Designing a minibinder for a bacterial pyruvate/ketoisovalerate oxidoreductase catalytic domain-containing protein

Target sequence: MEKNFIIAGFGGQGVLLAGEVLANAFMFDDKNVTWYPSYGAEMRGGTVNCEIVMSDEEVSSVNKSDADFVIALNQASFDRFLPKIKKGGLMIANSTLTKEVKPRTDINYVFAPITKLAENVGNIKMANILALGILSKASKLVSTESVIKAMEAVVPPNKKHLLPLNIEALKIGYEYDLLPVQA

Starting binder: MSKKDKKLYVKFVGKDPNYTVEFTIETYDREKLLEVEKAFLKAAFGLKFKDLDELEDFKDKYL

Backbone model:
């Protein structure tokens, strides 16, 4: 089994950190993982994105399958990566910063007010980890326990005091009501 | 159970209108990963960091 994930947003939303956390969570689950952090002129106030490829087997294809899952933290990322989703794949969109429209009828959508939920937890910067909670619930490919272990490994020492808030954000995302993904 | 079977393959890609820079590393060691990322950002974007703490602060602020 091979699954492709894209995480995208604007600079400062912790997009690459969330990708690193997800990649490490899969690695701790003994998956073969490739992480593709993407850097470009967009770093100066544009979109930031990364791709994670997870497989039970050694990856023979190193690149560029369409995504099974996309997390889009803003409208620009939603628009840019919507075409990249496989038929039957899932768009997880931050409805605080995206319109709730479904331009494709061949994929599934979860709209959640991720930024607003993170603000209510106590810190807007927790939106990236909250989104991973939604992904964990919707995909069932990674547990919140593995994500917590990955956060403990990835979070720098000077931000370790933020782990309790990140864990709370993760749980809020996991427990967010996913009613109903259109069958 | 062997750590030798757990692999994180990372491909850093930096795009500019005139060129693309790609660095690839396979490692289980985050400190080594950060050193490669630091070298990559210098090569691709001319960004210089005096240590890994400064790199982490940049990543938190802009990425």
């Amino acid at each position: 089994m091979e699954k492709n994930f894209i995480i995208a947003g604007f600079g400062g939303q912790g997009v690459l950190l969330a990708g690193e956390v997800l990649a490490n969570a899969f690695m701790f689950d003994d998956k073969n993982v490739t992480w593709y952090p993407s850097y470009g002129a967009e770093m100066r106030g544009g979109t930031v994105n990364c791709e994670i490829v997870m497989s039970d087997e050694e990856v023979s294809s190193v690149n560029k399958s369409d995504a099974d899952f996309v997390i889009a933290l803003n409208q620009a990322s939603f628009d840019r990566f919507l075409p990249k989703i496989k038929k039957g794949g899932l768009m997880i969109a931050n409805s605080t910063l995206t319109k709730e429209v479904k331009p494709r009828t061949d994929i599934n959508y979860v709209f959640a007010p991720i930024t607003k939920l993170a603000e209510n937890v106590g810190n807007i910067k927790m939106a990236n980890i909250l989104a991973l909670g939604i992904l964990s619930k919707a995909s069932k490919l990674v547990s919140t326990e593995s994500v917590i272990k990955a956060m403990e490994a990835v979070v720098p020492p000077n931000k370790k005091h933020l782990l309790p808030l990140n864990i709370e954000a993760l749980k809020i995302g996991y427990e967010y009501d996913l009613l109903p993904v259109q069958a | 159970m062997s750590k030798k079977d757990k692999k994180l393959y990372v491909k850093f890609v930096g795009k500019d209108p005139n060129y693309t820079v790609e660095f690839t590393i396979e490692t289980y060691d985050r400190e080594k990963l950060l050193e490669v990322e630091k070298a990559f950002l210098k090569a691709a974007f001319g960004l210089k960091f005096k240590d890994l703490d400064e790199l982490e602060d940049f990543k938190d602020k802009y990425l």

All structures and binding outcomes here are computed, and none has been measured.

R30K/E37T alters the binder's first helix, where Arg30 forms a salt bridge with target Glu20 and hydrogen-bonds to the backbone of target Val154, while Glu37 hydrogen-bonds to target Tyr39. Does this candidate hold on as well as the starting design? No, it is predicted to hold far less well, with no reliable pose. Both replacements are shorter and may fall short of those partners.

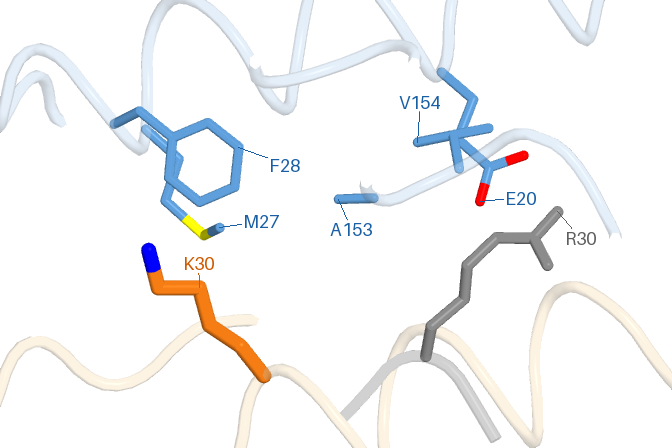
R30K overlaid on the earlier pose near target Glu20 and Val154, with the old side chain gray, the new orange and target residues blue. Here and below, any dashes link polar atoms that lie close in one sampled model; the text follows the consensus of the predictions, so the two can differ.

In the binder's first strand, Lys11 pairs its backbone with target Trp35 and rests against target Tyr36. How does K11V look for binding? Promising: predicted binding improves, and this candidate becomes the incumbent. Val11 keeps the same contacts, so the gain may come from branched valine's preference for strands.

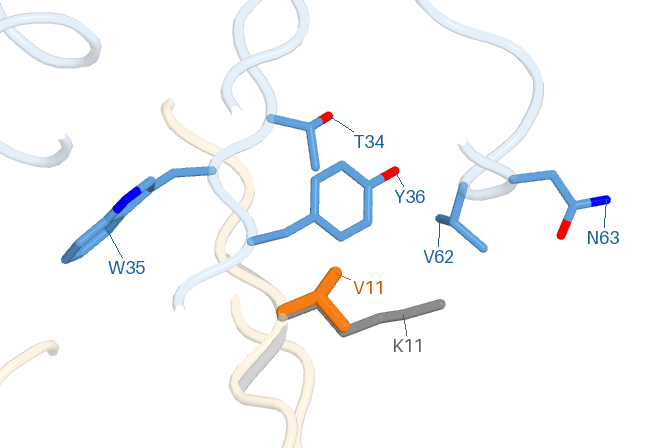
K11V beside target Thr34, Trp35 and Tyr36.

Y62L/L63Y changes the binder's tip. Tyr62 makes a backbone hydrogen bond to target Gly12, while Leu63 bonds to the backbone of target Val15 and Leu16 and nestles among target Leu16, Tyr39, Met43 and Val48. Is binding tighter, looser or the same? Far looser, the prediction says. Leu62 only grazes the target, and Tyr63 hydrogen-bonds to target Tyr39 but loses Met43 and Val48. The pocket may fit leucine better than a large ring.

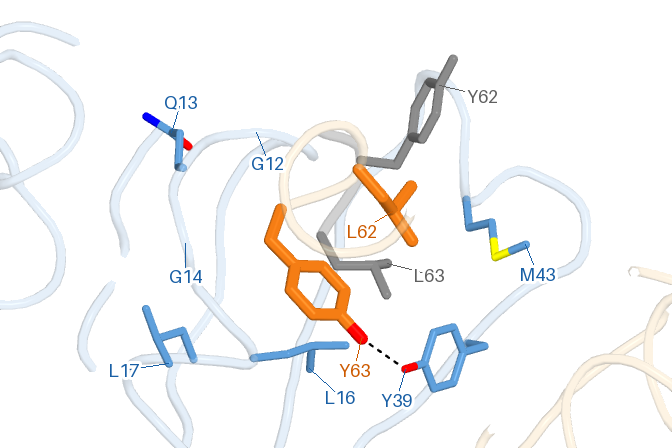
Y62L/L63Y near target Gly12, Leu16, Tyr39 and Met43.

Binder Tyr9 pairs with the backbone of target Val33 and Trp35 and leans on target Thr34; binder Lys15 pairs with target Tyr39. Does Y9K/K15Y hold on as well as the incumbent? Yes, and it is predicted to hold better, so both mutations are kept. Tyr15 preserves its backbone bond, while Lys9 retains Thr34 and Trp35 but loses Val33. These contacts do not explain the gain.

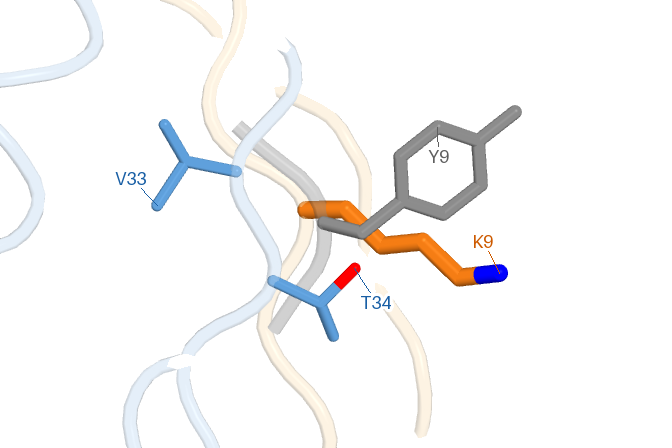
Y9K beside target Val33 and Thr34.

K9D/E37K/Y62F/L63V involves the strand contact of binder Lys9, the bond from Glu37 to target Tyr39, the contacts of Tyr62 with target Gly12 and Arg44, and Leu63 in its pocket. How does it look for binding? Poor: predicted binding deteriorates sharply, and no dependable pose emerges. Lysine at 37 cannot accept a hydrogen bond and valine may underfill the pocket, but the mutations' effects cannot be separated.

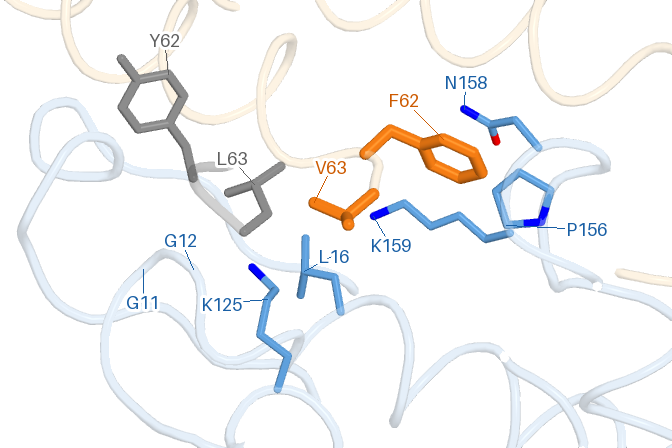
Y62F/L63V overlaid on the earlier pose near target Gly12, Leu16 and Lys159.

Binder Lys6 lies against target Met27 and binder Tyr15 pairs with target Tyr39, while Phe58 and Lys61 only brush the target. Is K6E/Y15I/F58Q/K61F tighter, looser or the same? Much looser by prediction, and the binder docks differently. Glu6 and Gln58 make no lasting contact, Ile15 loses the backbone bond, and Phe61 settles on target Leu16 and Trp35. That new hydrophobic contact may favor a poorer arrangement.

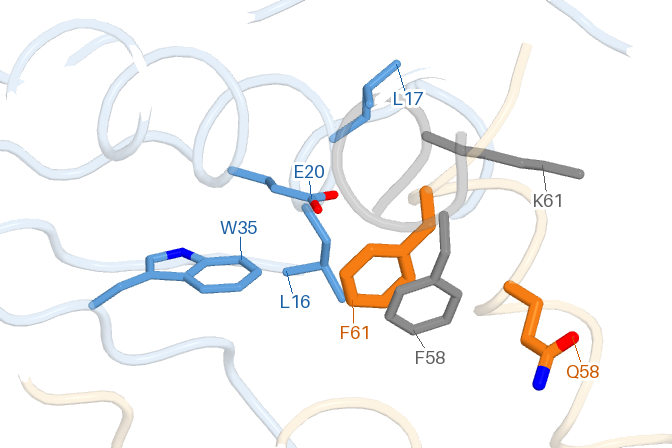
F58Q/K61F near target Leu16 and Trp35, with the old binder overlaid on the new pose.

Binder Glu37, Phe40 and Phe45 all meet target Tyr39, and Phe45 also covers target Gly40 and Met43; Met1 has no stable contact. Does M1S/E37A/F40K/F45Y still hold on as well? No, it is expected to hold far less well, and its placement is uncertain. Removing a hydrogen bond and adding polar groups probably spoils the enclosure around target Tyr39.

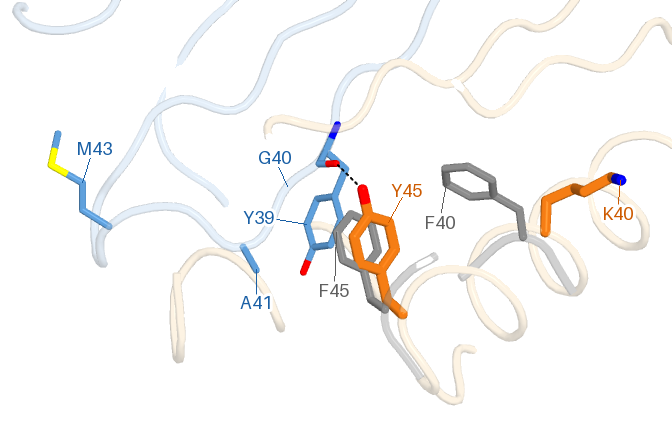
F40K/F45Y near target Tyr39, Gly40 and Met43.

Lys3, in the binder's opening loop, has no lasting contact with the target. How does K3H look for binding? Unremarkable, with predicted binding about unchanged, so the incumbent stays. His3 also stays clear of the target, which probably explains the tolerance.

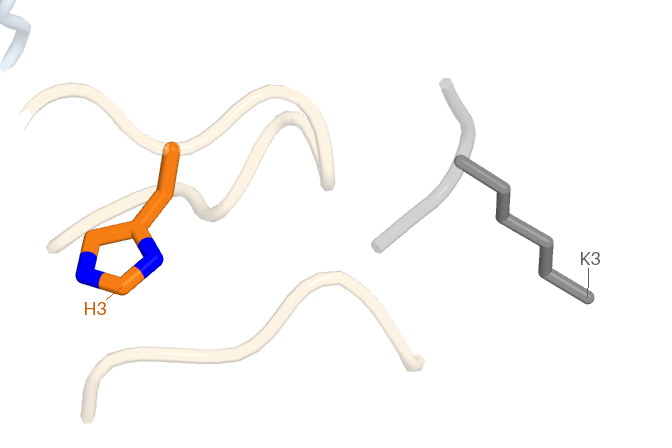
K3H, with the old binder overlaid on the new pose and no target residue close enough to draw.

Val36, in the binder's first helix, likewise makes no regular target contact. Is V36A tighter, looser or the same? About the same in the prediction, and it is not kept. Ala36 remains off the interface. Binder Lys9 regains its bond to target Val33 and binder Glu37 now also presses on target Tyr39, without evident benefit.

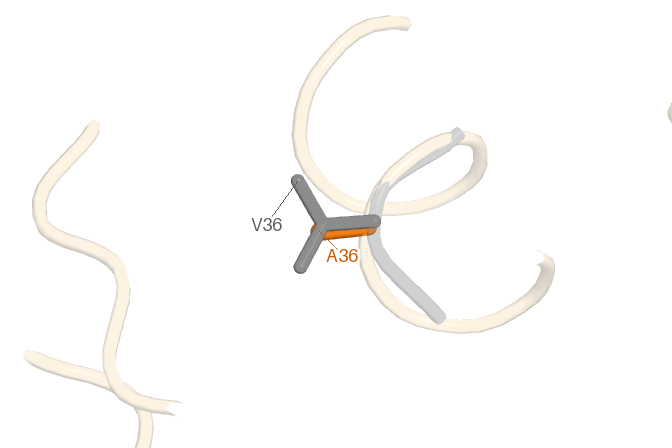
V36A, with no target residue close enough to draw.

Binder Met1 has no settled partner, whereas Leu63 fills the pocket of target Leu16, Tyr39, Met43 and Val48. Does M1F/L63D hold on as well as the incumbent? No, the modelled hold is far weaker. Phe1 finds no partner either. Asp63 makes hydrogen bonds along the target backbone from Gly12 to Leu17 but abandons Tyr39, Met43 and Val48, while binder Asp60 and Tyr62 lose their backbone bonds. New hydrogen bonds apparently do not repay lost hydrophobic packing and the cost of burying a charge.

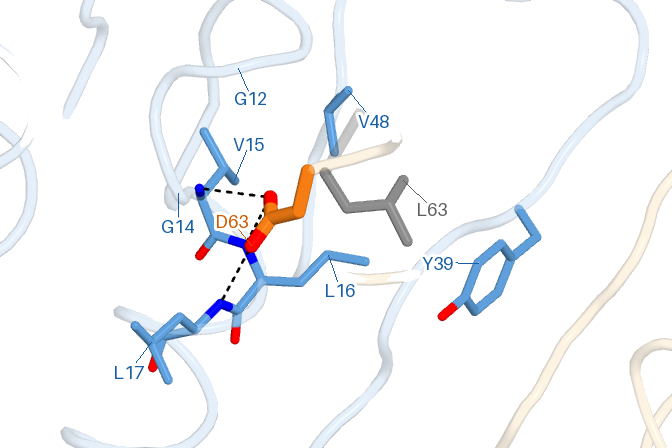
L63D among target Gly12, Val15, Leu16, Tyr39 and Val48.

Phe12, on the binder's first strand, sits against target Pro37 and Tyr39. How does F12H look for binding? Poor: predicted binding falls steeply. His12 touches both residues and even adds a hydrogen bond to Tyr39. Since this mutation stands alone, the site seems to need a nonpolar ring, perhaps because histidine is costly to strip of water.

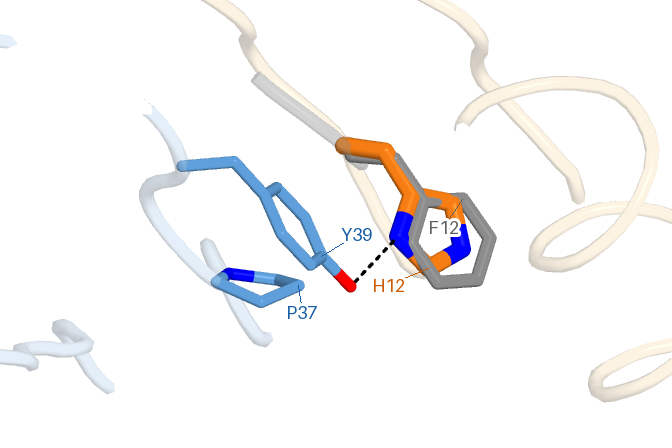
F12H against target Pro37 and Tyr39.

M1F/K3H/D16L/T27V replaces binder residues that all lack a stable target contact. Is it tighter, looser or the same? Tighter, by prediction, and it becomes the incumbent. Phe1 now lies on target Asn24 and Met27, while His3, Leu16 and Val27 stay off the target. Binder Tyr15 also gains contact with target Ser38, and Lys9 and Glu37 add contacts with target Val33 and Tyr39, respectively. Phe1 may help, though it found no partner alongside L63D; Leu16 and Val27 might instead steady the binder's strands. No one mutation can be credited.

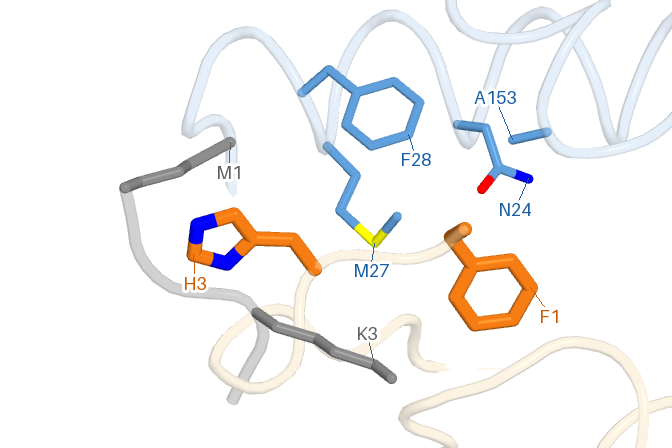
M1F/K3H near target Asn24, Met27 and Phe28, with the old binder overlaid on the new pose.

Binder Phe45 covers target Tyr39, Gly40 and Met43, while binder Tyr62 bonds to target Gly12 and rests on target Arg44. Does F45A/Y62I still hold on as well? No, it is predicted to hold much less well. Ala45 loses touch with the target, and Ile62 keeps the backbone bond but trades Arg44 for Met43. Losing the broad surfaces of these rings is a likely cause.

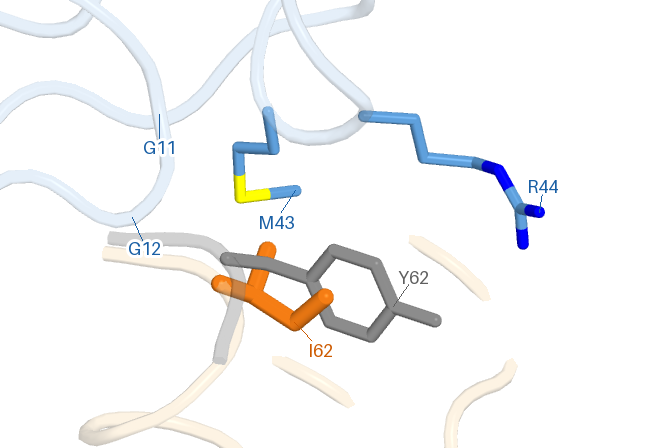
Y62I near target Gly12, Met43 and Arg44.

Binder Lys6 now touches target Met27 and forms a salt bridge with target Asp30, binder Glu37 and Phe40 flank target Tyr39, and Leu63 occupies its pocket. How does K6R/E37D/F40V/L63R look for binding? Poor: computed binding deteriorates greatly, leaving no trustworthy pose. Shorter side chains may miss target Tyr39, and arginine brings bulk and charge to a hydrophobic pocket.

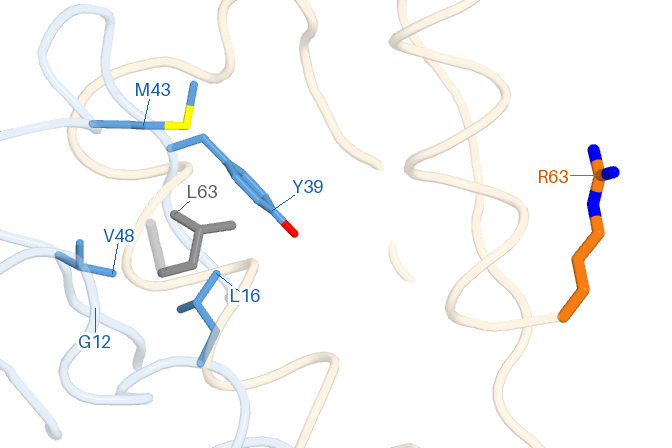
L63R overlaid on the earlier pose among target Leu16, Tyr39, Met43 and Val48.

K6Y/E37T/F40Y/K61S replaces binder Lys6 at target Met27 and Asp30, Glu37 and Phe40 at target Tyr39, and Lys61, which skims target Gly11 and Gly12. Is it tighter, looser or the same? Far looser in the prediction, with no convincing pose. Tyrosine cannot make the salt bridge, and threonine may not reach Tyr39. Every candidate that replaces Glu37 lacks a reliable pose, although none changes it alone.

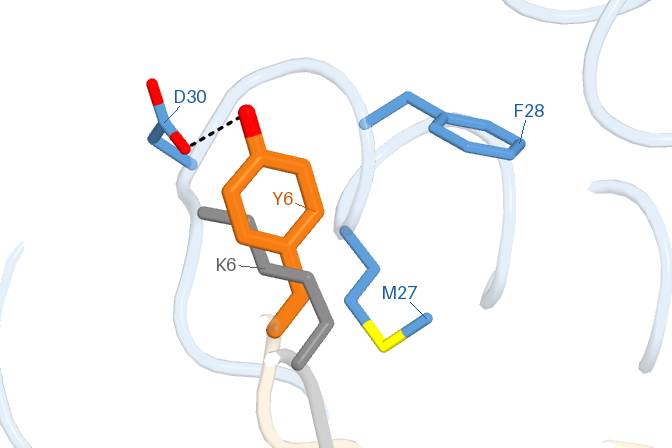
K6Y near target Met27, Phe28 and Asp30.

The best design carries M1F/K3H/Y9K/K11V/K15Y/D16L/T27V. It is predicted to bind far better than the starting design, with a confidently modelled interface.

Final binder: FSHKDKKLKVVFVGYLPNYTVEFTIEVYDREKLLEVEKAFLKAAFGLKFKDLDELEDFKDKYL

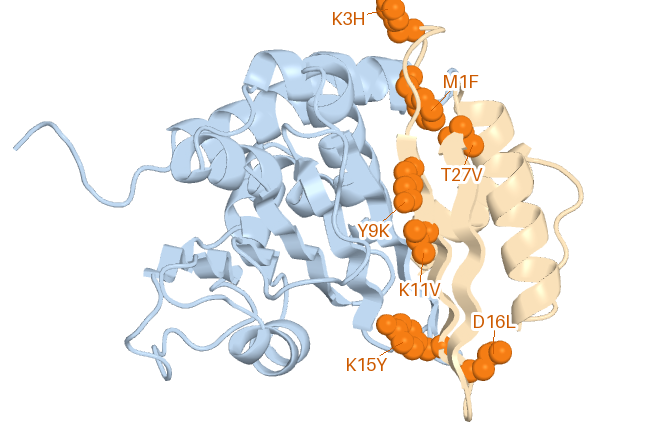
The final complex, with the target pale blue, the binder pale orange and side chains changed from the start as orange spheres.

The predictions favor a binder whose strand, from positions 9 to 15, pairs with the target backbone from Val33 to Tyr39, with valine preferred over lysine at 11. They favor enclosing target Tyr39 with the binder's nonpolar Phe12, Phe40, Leu41 and Phe45, plus a hydrogen bond from Glu37. At the binder's tip, they favor an aromatic Tyr62 against target Arg44 and a medium-sized hydrophobic Leu63 among target Leu16, Tyr39, Met43 and Val48.

Around this core, binder Phe1 and Leu8 cover target Met27, and binder Lys6, Arg30 and Asp60 form salt bridges with target Asp30, Glu20 and Lys159, respectively. Binder positions 3 and 36 tolerate the changes tried.

The predictions argue against shortening Glu37, shrinking or adding polarity to the rings around target Tyr39, and placing charge or bulk at binder position 63. Most of these warnings rest on combined mutations; the clearest is F12H, where an extra hydrogen bond does not make up for losing a nonpolar ring.